This tutorial concerns a DUF739 family protein from Dialister and an antibody Fv, a heavy and a light variable domain, modelled against it.

Target sequence: MRGKERPKFKYDYLRGFIRENFETLANYASFLGISPSTLNDRLNGNTSFTQDDIYKTANFALDRKLTAAEVDLLFFNF

Starting binder sequences, heavy and light: VH: EVKLEESGGGLVQPGGSMKLSCVASGIDISEYRMSWVRQSPEKGLEWVAEIDHESNNYATHYAASVKGRFTISRDDSKSSVYLQMNNLRPEDTGIYYCTTGTGGVSARNYWGQGTSLTVSS VL: DIVLTQSPASLAVSLGQRATISCRASESASIDGVNFLNWFQQRPGQPPKLLIYAASLLKSGVPARFSGSGSGTDFSLNIHPMEEDDTAMYFCQQSRELPWTFGGGTKLEIK

Structure prediction before any mutation:
Amino acid sequence: MRGKERPKFKYDYLRGFIRENFETLANYASFLGISPSTLNDRLNGNTSFTQDDIYKTANFALDRKLTAAEVDLLFFNF
Amino acid sequence: EVKLEESGGGLVQPGGSMKLSCVASGIDISEYRMSWVRQSPEKGLEWVAEIDHESNNYATHYAASVKGRFTISRDDSKSSVYLQMNNLRPEDTGIYYCTTGTGGVSARNYWGQGTSLTVSS
Amino acid sequence: DIVLTQSPASLAVSLGQRATISCRASESASIDGVNFLNWFQQRPGQPPKLLIYAASLLKSGVPARFSGSGSGTDFSLNIHPMEEDDTAMYFCQQSRELPWTFGGGTKLEIK
């Protein structure tokens, strides 16, 4: 067996965060400045979240900055 | 269902003091920045004070018009927020609302029904 | 302070027509494409109710006839079609920087 494939990121916590703070995927997509279909591709693992997506979420989604642990949980969870 | 209920308003003479209370139910306020916003016919809606949650050391901020006279505080174990108002002026007259979410882009914005304060000259 | 100027101060609109309320900020209410501008509805004897956040994001439970647009210093609230239930005061509010400030309000009523 050669090396293992890199695990895909899991977005279950991000989906919960979106529901709580933006209510809908469409609202979160608008917040990021992307289409709903682009957001779905990212949530399904077809494309990656960009640094810009993570930056906006970490700095502007709440009335505070997210901690490194929160960013890890939302975007880098296995 | 989220509810914020203010109390403690009334009639007070200029120079007097009053303490407002806000009790929350249906949410855990320990994760919220809590605020007071007042409303009067002359000035409309005016943010008064805010107090952050424990993870930011309960940091407070005040509108310039009340700084030094008003003190915001919270007791998360009682799901409560307070506004101590000293040296009251007629200009402080209005309806005082307890609120969340005034400093962000979050959909988690809640308001109480308000409590009326009259500072008669 | 970021000063918000709403126009008009009062607006009468026929049932079924479009109502447009403008909010102009004295400084940009946007950072890196994120808009820190909210819209509230206030009916008589009630607290303000959030309608729109981040300029264009519709709060759940708010009818789709409400929409928001704009960026930077110029923002708009649109109501189309106008219904009797929409008679209220409307306020914009910025959350970009302290102190958090509100517009002076727009009274909207049926013509």
């Amino acid at each position: 067996m050669r090396g293992k494939e890199r695990p895909k990121f899991k977005y279950d916590y991000l989906r919960g965060f979106i529901r709580e703070n933006f209510e809908t995927l469409a609202n979160y997509a608008s917040f990021l400045g992307i289409s709903p279909s682009t957001l779905n591709d990212r949530l399904n693992g077809n494309t990656s979240f960009t640094q810009d997506d993570i930056y906006k979420t970490a700095n502007f989604a709440l009335d505070r900055k997210l901690t490194a642990a929160e960013v890890d949980l939302l975007f880098f969870n296995f | 269902e989220v509810k914020l209920e203010e109390s403690g308003g009334g009639l007070v003479q200029p120079g007097g003091s009053m303490k407002l209370s806000c009790v929350a139910s249906g949410i855990d306020i320990s994760e919220y920045r809590m605020s007071w916003v007042r409303q009067s016919p002359e000035k409309g809606l005016e943010w008064v004070a805010e107090i952050d949650h424990e993870s930011n050391n309960y940091a407070t901020h005040y509108a310039a018009s009340v700084k030094g006279r008003f003190t915001i505080s919270r007791d998360d174990s009682k799901s409560s927020v307070y506004l101590q108002m000293n040296n009251l002026r007629p200009e402080d007259t209005g309806i005082y609302y307890c609120t969340t979410g005034t400093g962000g882009v979050s959909a988690r914005n809640y308001w109480g029904q308000g409590t009326s304060l009259t500072v008669s000259s | 302070d970021i000063v918000l100027t709403q126009s008009p101060a009062s607006l009468a609109v026929s049932l079924g027509q479009r109502a447009t309320i403008s909010c102009r900020a004295s400084e940009s209410a946007s950072i890196d494409g994120v808009n820190f501008l909210n819209w509230f509805q206030q009916r008589p004897g009630q607290p303000p109710k959030l309608l729109i956040y981040a300029a264009s994001l519709l709060k759940s439970g708010v009818p789709a006839r409400f929409s928001g647009s704009g960026s930077g210093t110029d923002f708009s609230l649109n109501i189309h079609p106008m219904e009797e239930d929409d008679t209220a005061m409307y306020f914009c509010q910025q959350s970009r920087e302290l102190p958090w400030t509100f517009g002076g309000g727009t009274k909207l009523e049926i013509k």

Residues are numbered sequentially along each chain as shown. No binding was measured: the structures and the outcomes below are all computed predictions.

## Candidate 1: heavy 108, light 53 and light 60

The first candidate carried three mutations: R to E at heavy position 108, Y to E at light position 53 and S to G at light position 60. Once they were introduced, the predicted interaction between binder and target weakened greatly, so the starting design remained the working design.

In the starting design, heavy R108, in CDR-H3, formed a salt bridge with target E20. Light Y53, in the framework, packed on target F22, hydrogen-bonded to its backbone, and also hydrogen-bonded to target E23 and N27. Light S60, in CDR-L2, hydrogen-bonded to E23 through both backbone and side chain. The replacements could not be placed reliably. A likely factor is charge, since two new acids would sit near the acidic E20 and E23, but the three effects cannot be separated.

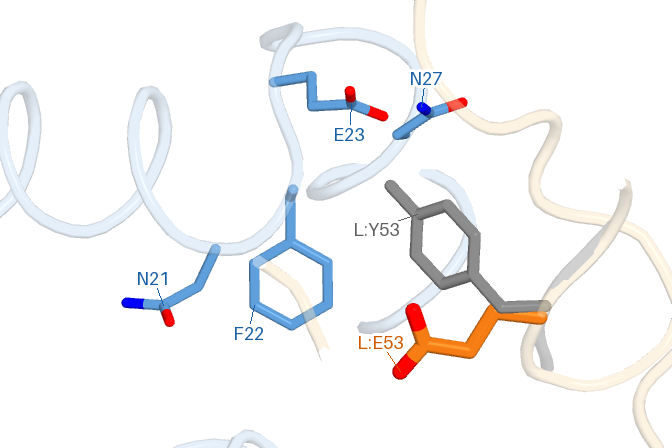
Light Y53E laid onto the earlier design's pose, with the old side chain in gray, the new one in orange and target residues N21, F22, E23 and N27 in blue. Throughout, dashed lines are the polar contacts of just the one model drawn; the discussion ignores those that don't recur across predictions.

## Candidate 2: light 57

The second candidate carried one mutation, L to W at light position 57. It may render the binder more potent at binding the target than the working design, by a plain margin, and it was carried forward.

This CDR-L2 residue had packed on target F22 and N27. Tryptophan kept both contacts and added target F31, so the benefit probably came from its larger aromatic surface. Contacts shifted elsewhere too: heavy H53 gained a hydrogen bond to target R64, while light V34 lost its packing on target K56 and F60.

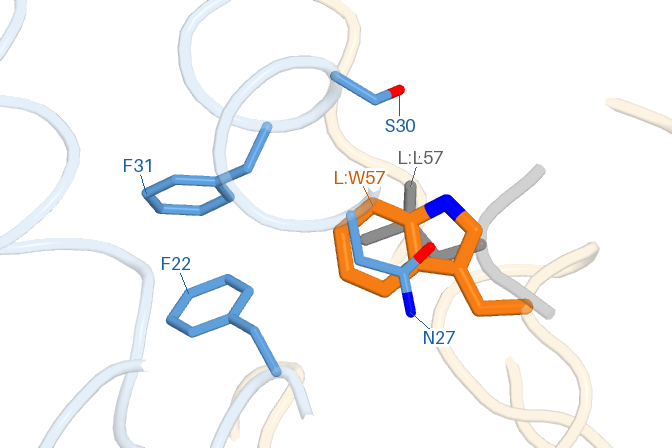
Light L57W, shown with target residues F22, N27, S30 and F31.

## Candidate 3: heavy 32, 56, 104 and 106

The third candidate combined four heavy-chain mutations: Y to R at position 32, N to G at position 56, G to S at position 104 and S to T at position 106. Our calculations indicated that together they strongly disfavored complex formation with the target, and the working design was kept.

R32, in CDR-H1, stayed at the edge of target E20, as Y32 had. In CDR-H2, G56 lost a marginal contact with target R64. In CDR-H3, S104 packed on target D63, and T106 kept the hydrogen bond to target N21 but not the packing. Neighboring V105 lost its packing on target F22 and F31 and its backbone pairing with A61. That lost hydrophobic contact may have contributed, though no single mutation can be blamed.

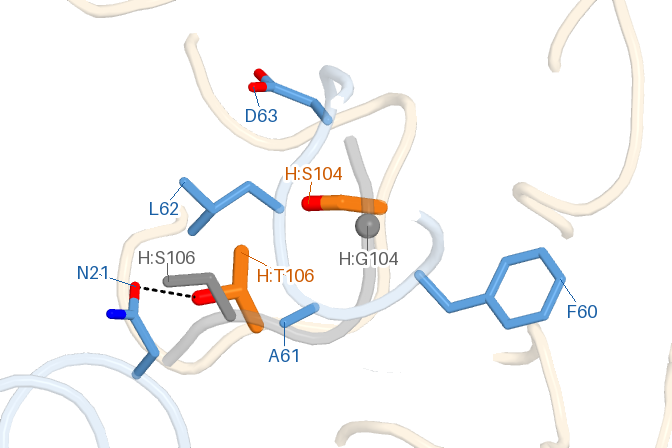
Heavy S106T and G104S, shown with target residues N21, F60, A61, L62 and D63.

## Candidate 4: heavy 103, light 32 and light 100

The fourth candidate carried G to R at heavy position 103, D to Q at light position 32 and W to Y at light position 100. In this model, the set appeared to leave the binder much worse at binding the target, and it was not adopted.

Heavy G103, in CDR-H3, had only grazed target L62 and D63. Light D32, in CDR-L1, had made a hydrogen bond to target K56 through its backbone, and light W100, in CDR-L3, had no lasting target contact. None of the new residues could be placed with confidence. Arginine is far bulkier than glycine and may have crowded the loop, but the contacts do not settle the cause.

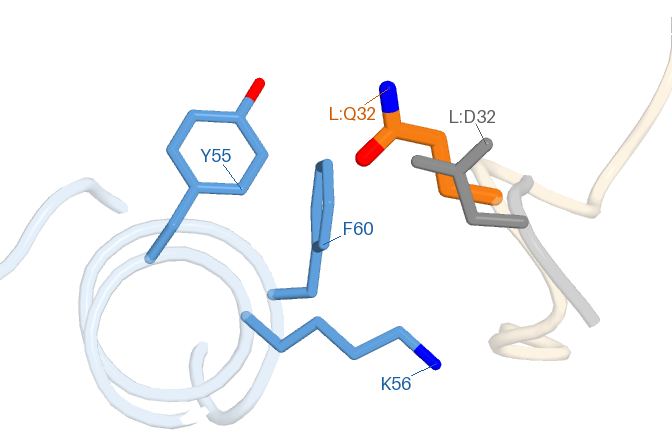
Light D32Q, shown with target residues Y55, K56 and F60.

## Candidate 5: heavy 52

The fifth candidate carried one mutation, D to S at heavy position 52. Once it was introduced, the predicted interaction with the target weakened greatly, and the working design stood.

D52, in CDR-H2, had been only marginally close to target R64, and S52 had no steady contact at all. Losing a negative charge near a positive one may have hurt, but so slight a contact does not explain so large an effect.

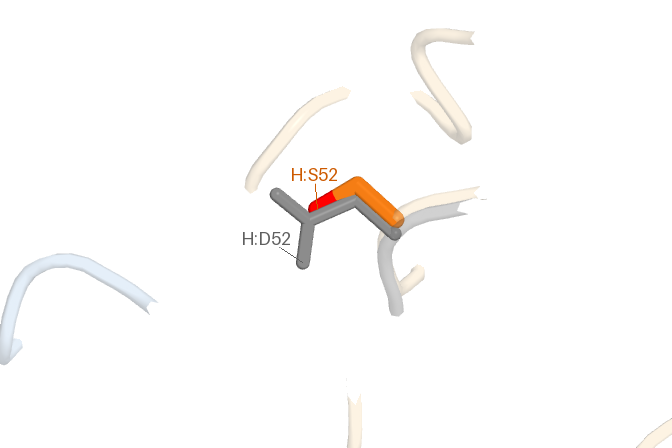
Heavy D52S, with the old binder laid onto the new pose and no target residue close enough to be drawn.

## Candidate 6: heavy 32 and 53, light 57 and 58

The sixth candidate carried Y to F at heavy position 32, H to R at heavy position 53, W to N at light position 57 and L to Y at light position 58. This combination may render the binder more potent at binding the target than the working design, again by a plain margin, and it was carried forward.

Heavy R53 formed a salt bridge with target D63 while still packing on R64, whose like charge lay close. Light N57 gave up tryptophan's contacts with F22 and F31 but hydrogen-bonded to the backbone of N27. Light Y58 made a hydrogen bond to N27 through its own backbone, and heavy F32 lost a marginal contact with E20. The new polar and charged contacts plausibly outweighed the lost packing, though the gain belongs to the group.

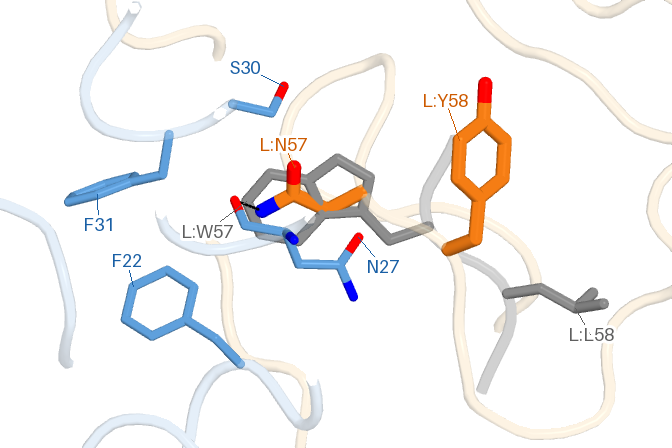
Light W57N and L58Y, shown with target residues F22, N27, S30 and F31.

## Candidate 7: light 32

The seventh candidate carried one mutation, D to G at light position 32. Our calculations indicated that it disfavored complex formation with the target, and it was set aside.

In the working design, D32 hydrogen-bonded to target Y55 and packed on it. Glycine has no side chain to do either, and only grazed K56. That loss is the likeliest reason for the decline.

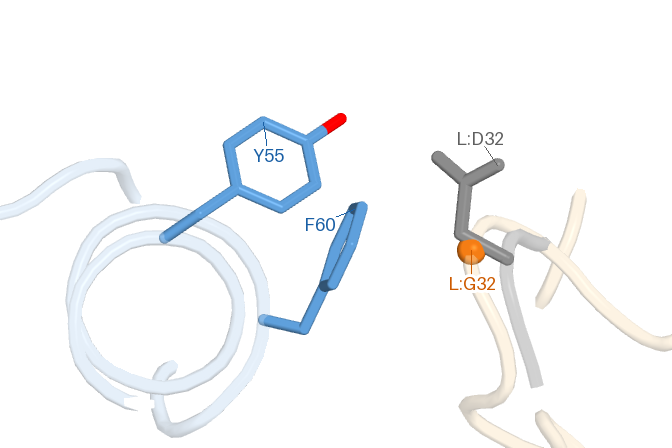
Light D32G, shown with target residues Y55 and F60.

## Candidate 8: heavy 33 and 54, light 32

The eighth candidate carried R to K at heavy position 33, E to K at heavy position 54 and D to A at light position 32. In this model, the three together appeared to leave the binder better at binding the target, and they were carried forward.

Heavy K33, in CDR-H1, kept the hydrogen bond to the backbone of target D63 and also packed on that residue. K54, in CDR-H2, had no steady contact, like the glutamate before it. Light A32 lost the hydrogen bond to Y55 and only skimmed Y55, K56 and F60. Elsewhere, light N57 gained a hydrogen bond to target S30, and heavy A107 paired with N21 backbone to backbone. These gains may have offset the loss at light 32; the trial does not show that alanine helped by itself.

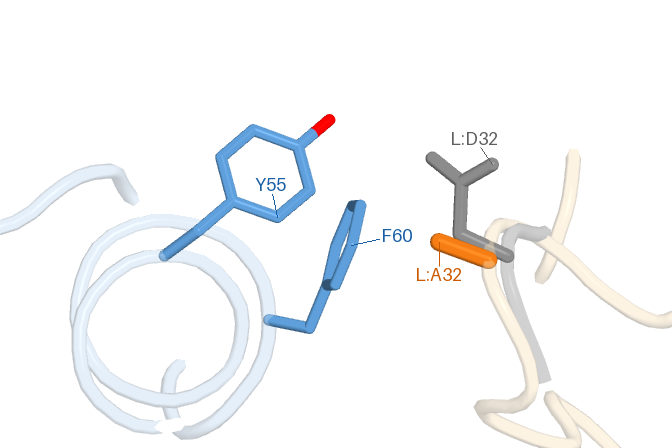
Light D32A, shown with target residues Y55 and F60.

## Candidate 9: light 57

The ninth candidate carried one mutation, N to V at light position 57. Once it was introduced, the predicted interaction with the target weakened greatly, and the working design was retained.

Valine packed on target N27, S30 and F31, but could not replace asparagine's hydrogen bonds to S30 and the backbone of N27. Heavy R53 also lost its salt bridge with D63. The missing polar contacts probably mattered more than the added packing.

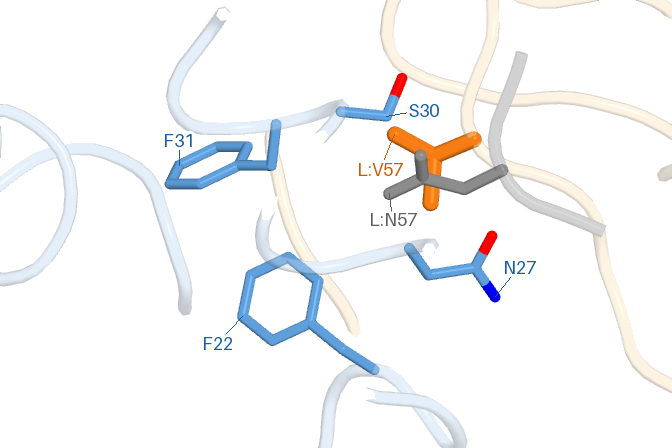
Light N57V, shown with target residues F22, N27, S30 and F31.

## Candidate 10: heavy 33 and 104, light 36 and 60

The tenth candidate carried K to Y at heavy position 33, G to W at heavy position 104, F to L at light position 36 and S to R at light position 60. The set may render the binder much less potent at binding the target than the working design, which was left unchanged.

Before the change, heavy K33 held target D63, heavy G104 lay at the edge of D63, light F36 packed on F60, and light S60 hydrogen-bonded to E23. The model gave no dependable placement for any replacement. Loss of lysine's positive charge beside D63 may be one factor among several.

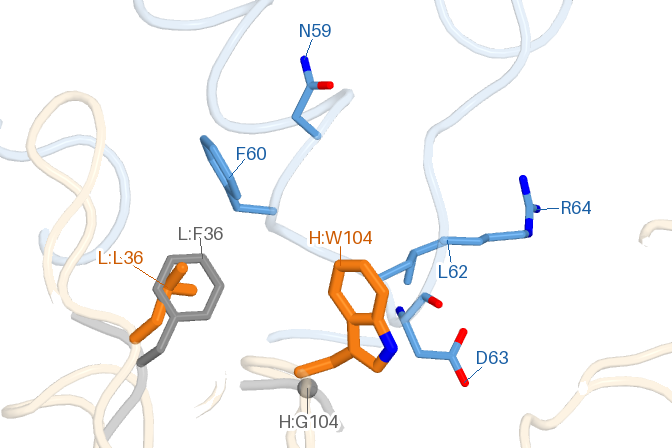
Heavy G104W and light F36L, shown with target residues N59, F60, L62, D63 and R64.

## Candidate 11: light 57

The eleventh candidate carried one mutation, N to E at light position 57. Our calculations indicated that it strongly disfavored complex formation with the target, and the working design was kept.

Glutamate packed on N27, S30 and F31 and hydrogen-bonded to the backbone of F31, but asparagine's hydrogen bonds to S30 and the backbone of N27 were gone. As with valine, losing that particular pair is the likeliest reason; being polar was not enough.

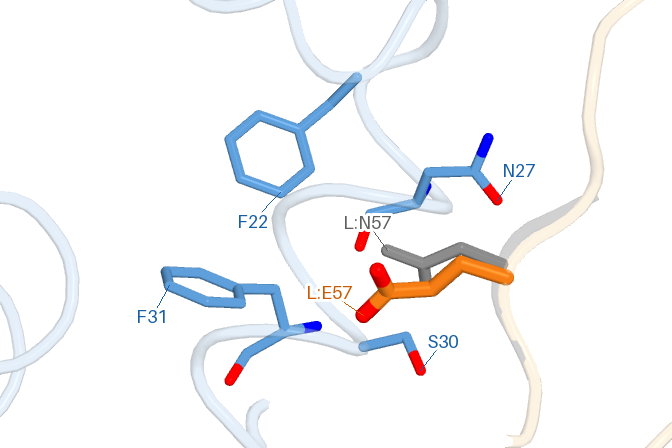
Light N57E, shown with target residues F22, N27, S30 and F31.

## Candidate 12: light 36, 53 and 58

The twelfth candidate carried three light-chain mutations: F to R at position 36, Y to E at position 53 and Y to R at position 58. In this model, they appeared to leave the binder much worse at binding the target, and they were not adopted.

F36 had packed on target F60, Y53 had held F22, E23 and N27, and Y58 had hydrogen-bonded to N27 through its backbone. None of the new side chains settled into a trustworthy position. Placing an acid at 53, near E23, probably invited repulsion, but its share cannot be isolated.

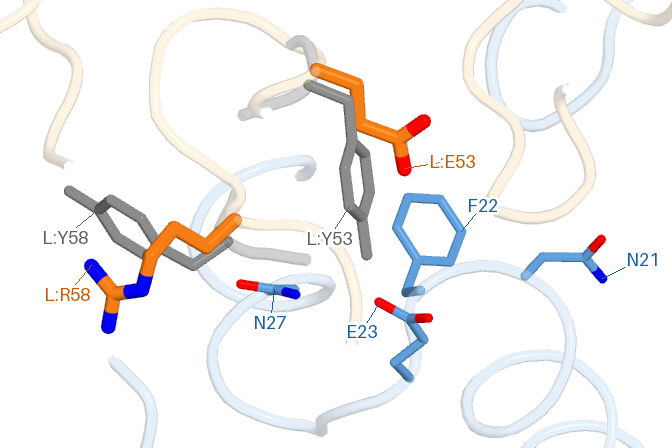
Light Y53E and Y58R, shown with target residues N21, F22, E23 and N27.

## Candidate 13: heavy 102, light 58 and 95

The thirteenth candidate carried T to G at heavy position 102, Y to L at light position 58 and S to N at light position 95. Once they were introduced, the predicted interaction with the target persisted essentially unaltered, and the working design was not replaced.

Light L58 kept the hydrogen bond to N27, which is made by the backbone and so need not depend on the side chain. Heavy G102 only brushed D63, and light 95 had no steady contact before or after. Little of substance was lost, which fits the flat result.

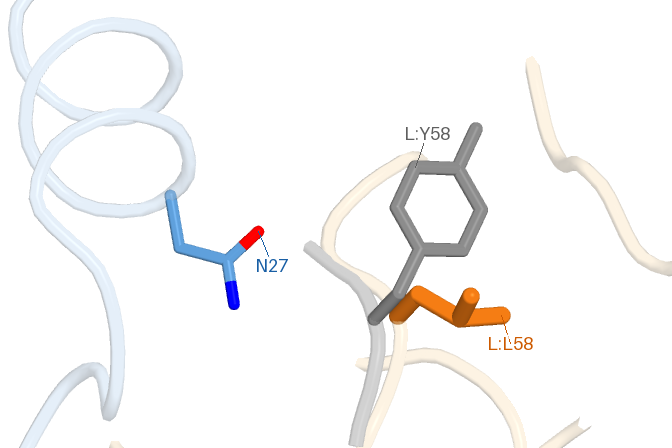
Light Y58L, shown with target residue N27.

## Candidate 14: heavy 104, light 34, 36 and 53

The fourteenth candidate carried G to R at heavy position 104, V to A at light position 34, F to N at light position 36 and Y to F at light position 53. The combination may render the binder much less potent at binding the target than the working design, which stayed in place.

V34 had packed on target F31, K56 and F60, and F36 on F60, while Y53 had combined packing with hydrogen bonds. The new residues had no reliable placement. Reduced hydrophobic surface at 34 and 36 may have contributed, as may the loss of tyrosine's hydroxyl at 53.

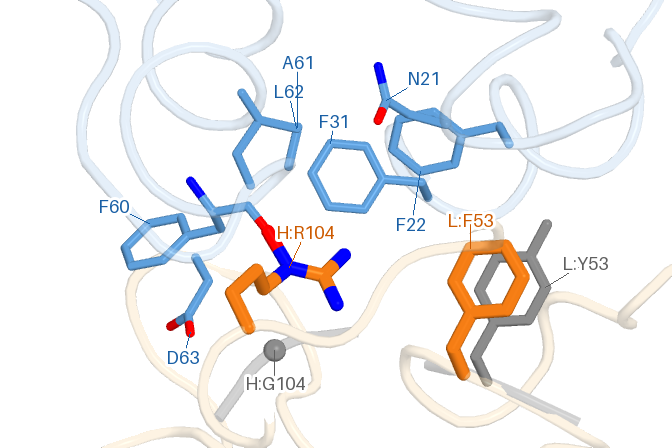
Light Y53F and heavy G104R, shown with target residues N21, F22, F31, F60, A61, L62 and D63.

## Candidate 15: heavy 104 and 105, light 59

The fifteenth candidate carried G to N at heavy position 104, V to W at heavy position 105 and K to Y at light position 59. Our calculations indicated that the set strongly disfavored complex formation with the target, and it was rejected.

Heavy W105 packed on F22, F31 and A61, well beyond valine's slight contact with F60. Yet light Y59, in CDR-L2, lost lysine's salt bridge with E23, heavy A107 lost its backbone pairing with N21, and light Y53 no longer packed on F22. The added aromatic surface apparently did not compensate for these losses.

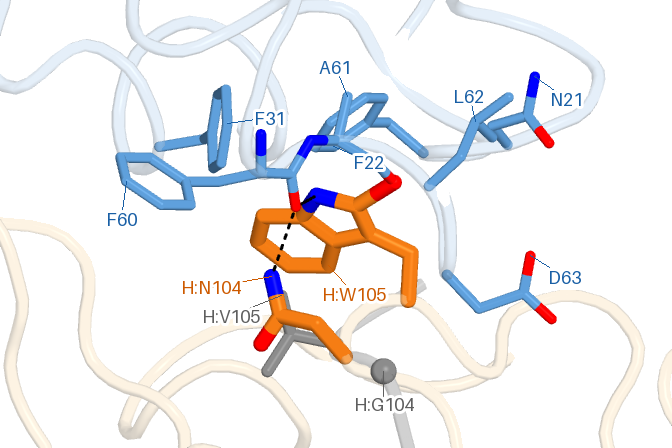
Heavy V105W and G104N, shown with target residues N21, F22, F31, F60, A61, L62 and D63.

## Candidate 16: heavy 53

The sixteenth candidate carried one mutation, R to S at heavy position 53. In this model, it appeared to leave the binder worse at binding the target, and the working design was unchanged.

R53 had formed a salt bridge with D63 and packed on R64. Serine, short and uncharged, made no steady contact with either, which likely accounts for the decline.

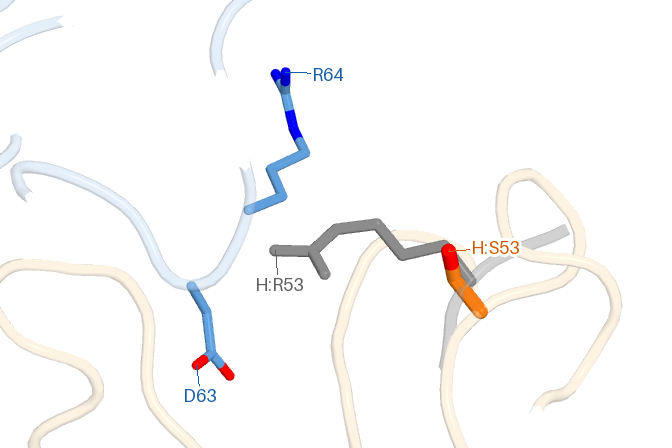
Heavy R53S, shown with target residues D63 and R64.

## The final design

The best design overall was candidate 8, predicted to bind far better than the starting design. It differs from the start by Y32F, R33K, H53R and E54K in the heavy chain and D32A, L57N and L58Y in the light chain.

Final binder sequences, heavy and light: VH: EVKLEESGGGLVQPGGSMKLSCVASGIDISEFKMSWVRQSPEKGLEWVAEIDRKSNNYATHYAASVKGRFTISRDDSKSSVYLQMNNLRPEDTGIYYCTTGTGGVSARNYWGQGTSLTVSS VL: DIVLTQSPASLAVSLGQRATISCRASESASIAGVNFLNWFQQRPGQPPKLLIYAASNYKSGVPARFSGSGSGTDFSLNIHPMEEDDTAMYFCQQSRELPWTFGGGTKLEIK

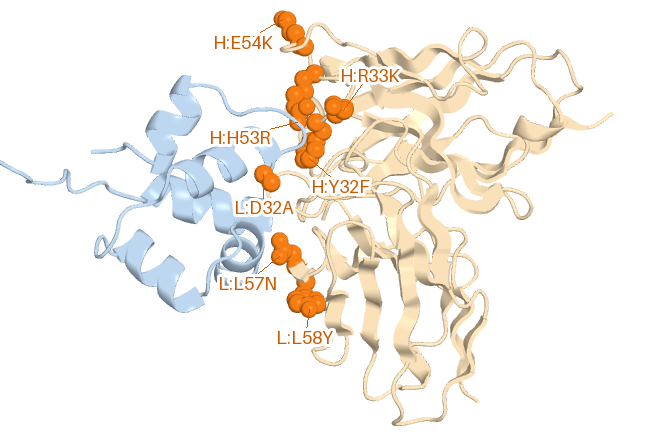
The whole final complex, with the target in pale blue, the binder in pale orange and the side chains that differ from the start as orange spheres.

## What this target wants from a binder

The clearest lessons come from mutations tried alone. At light 57, the predictions favored asparagine, which hydrogen-bonds to target S30 and the backbone of N27; valine and glutamate both fell far short. Tryptophan did improve on leucine there, but in an earlier context. At heavy 53, they favored arginine, which reaches D63, over serine. Heavy D52 is best kept, although its contacts do not explain why. At light 32, glycine was worse than aspartate, while alanine was accepted only alongside other changes.

Other lessons are more tentative, because the mutations came in groups. The predictions favored a positive residue at heavy 33 beside D63, and at heavy 108 and light 59 to pair with E20 and E23. They favored tyrosine at light 53, with hydrophobic V34 and F36 nearby in the light chain against F31 and F60. Light 58 seems more tolerant, since leucine and tyrosine both kept the backbone hydrogen bond.

What to avoid follows from this: acids facing E20 or E23, and extra packing bought at the price of specific polar contacts. Replacing glycine at heavy 104 also deserves caution, since every group that did so was predicted to be far worse.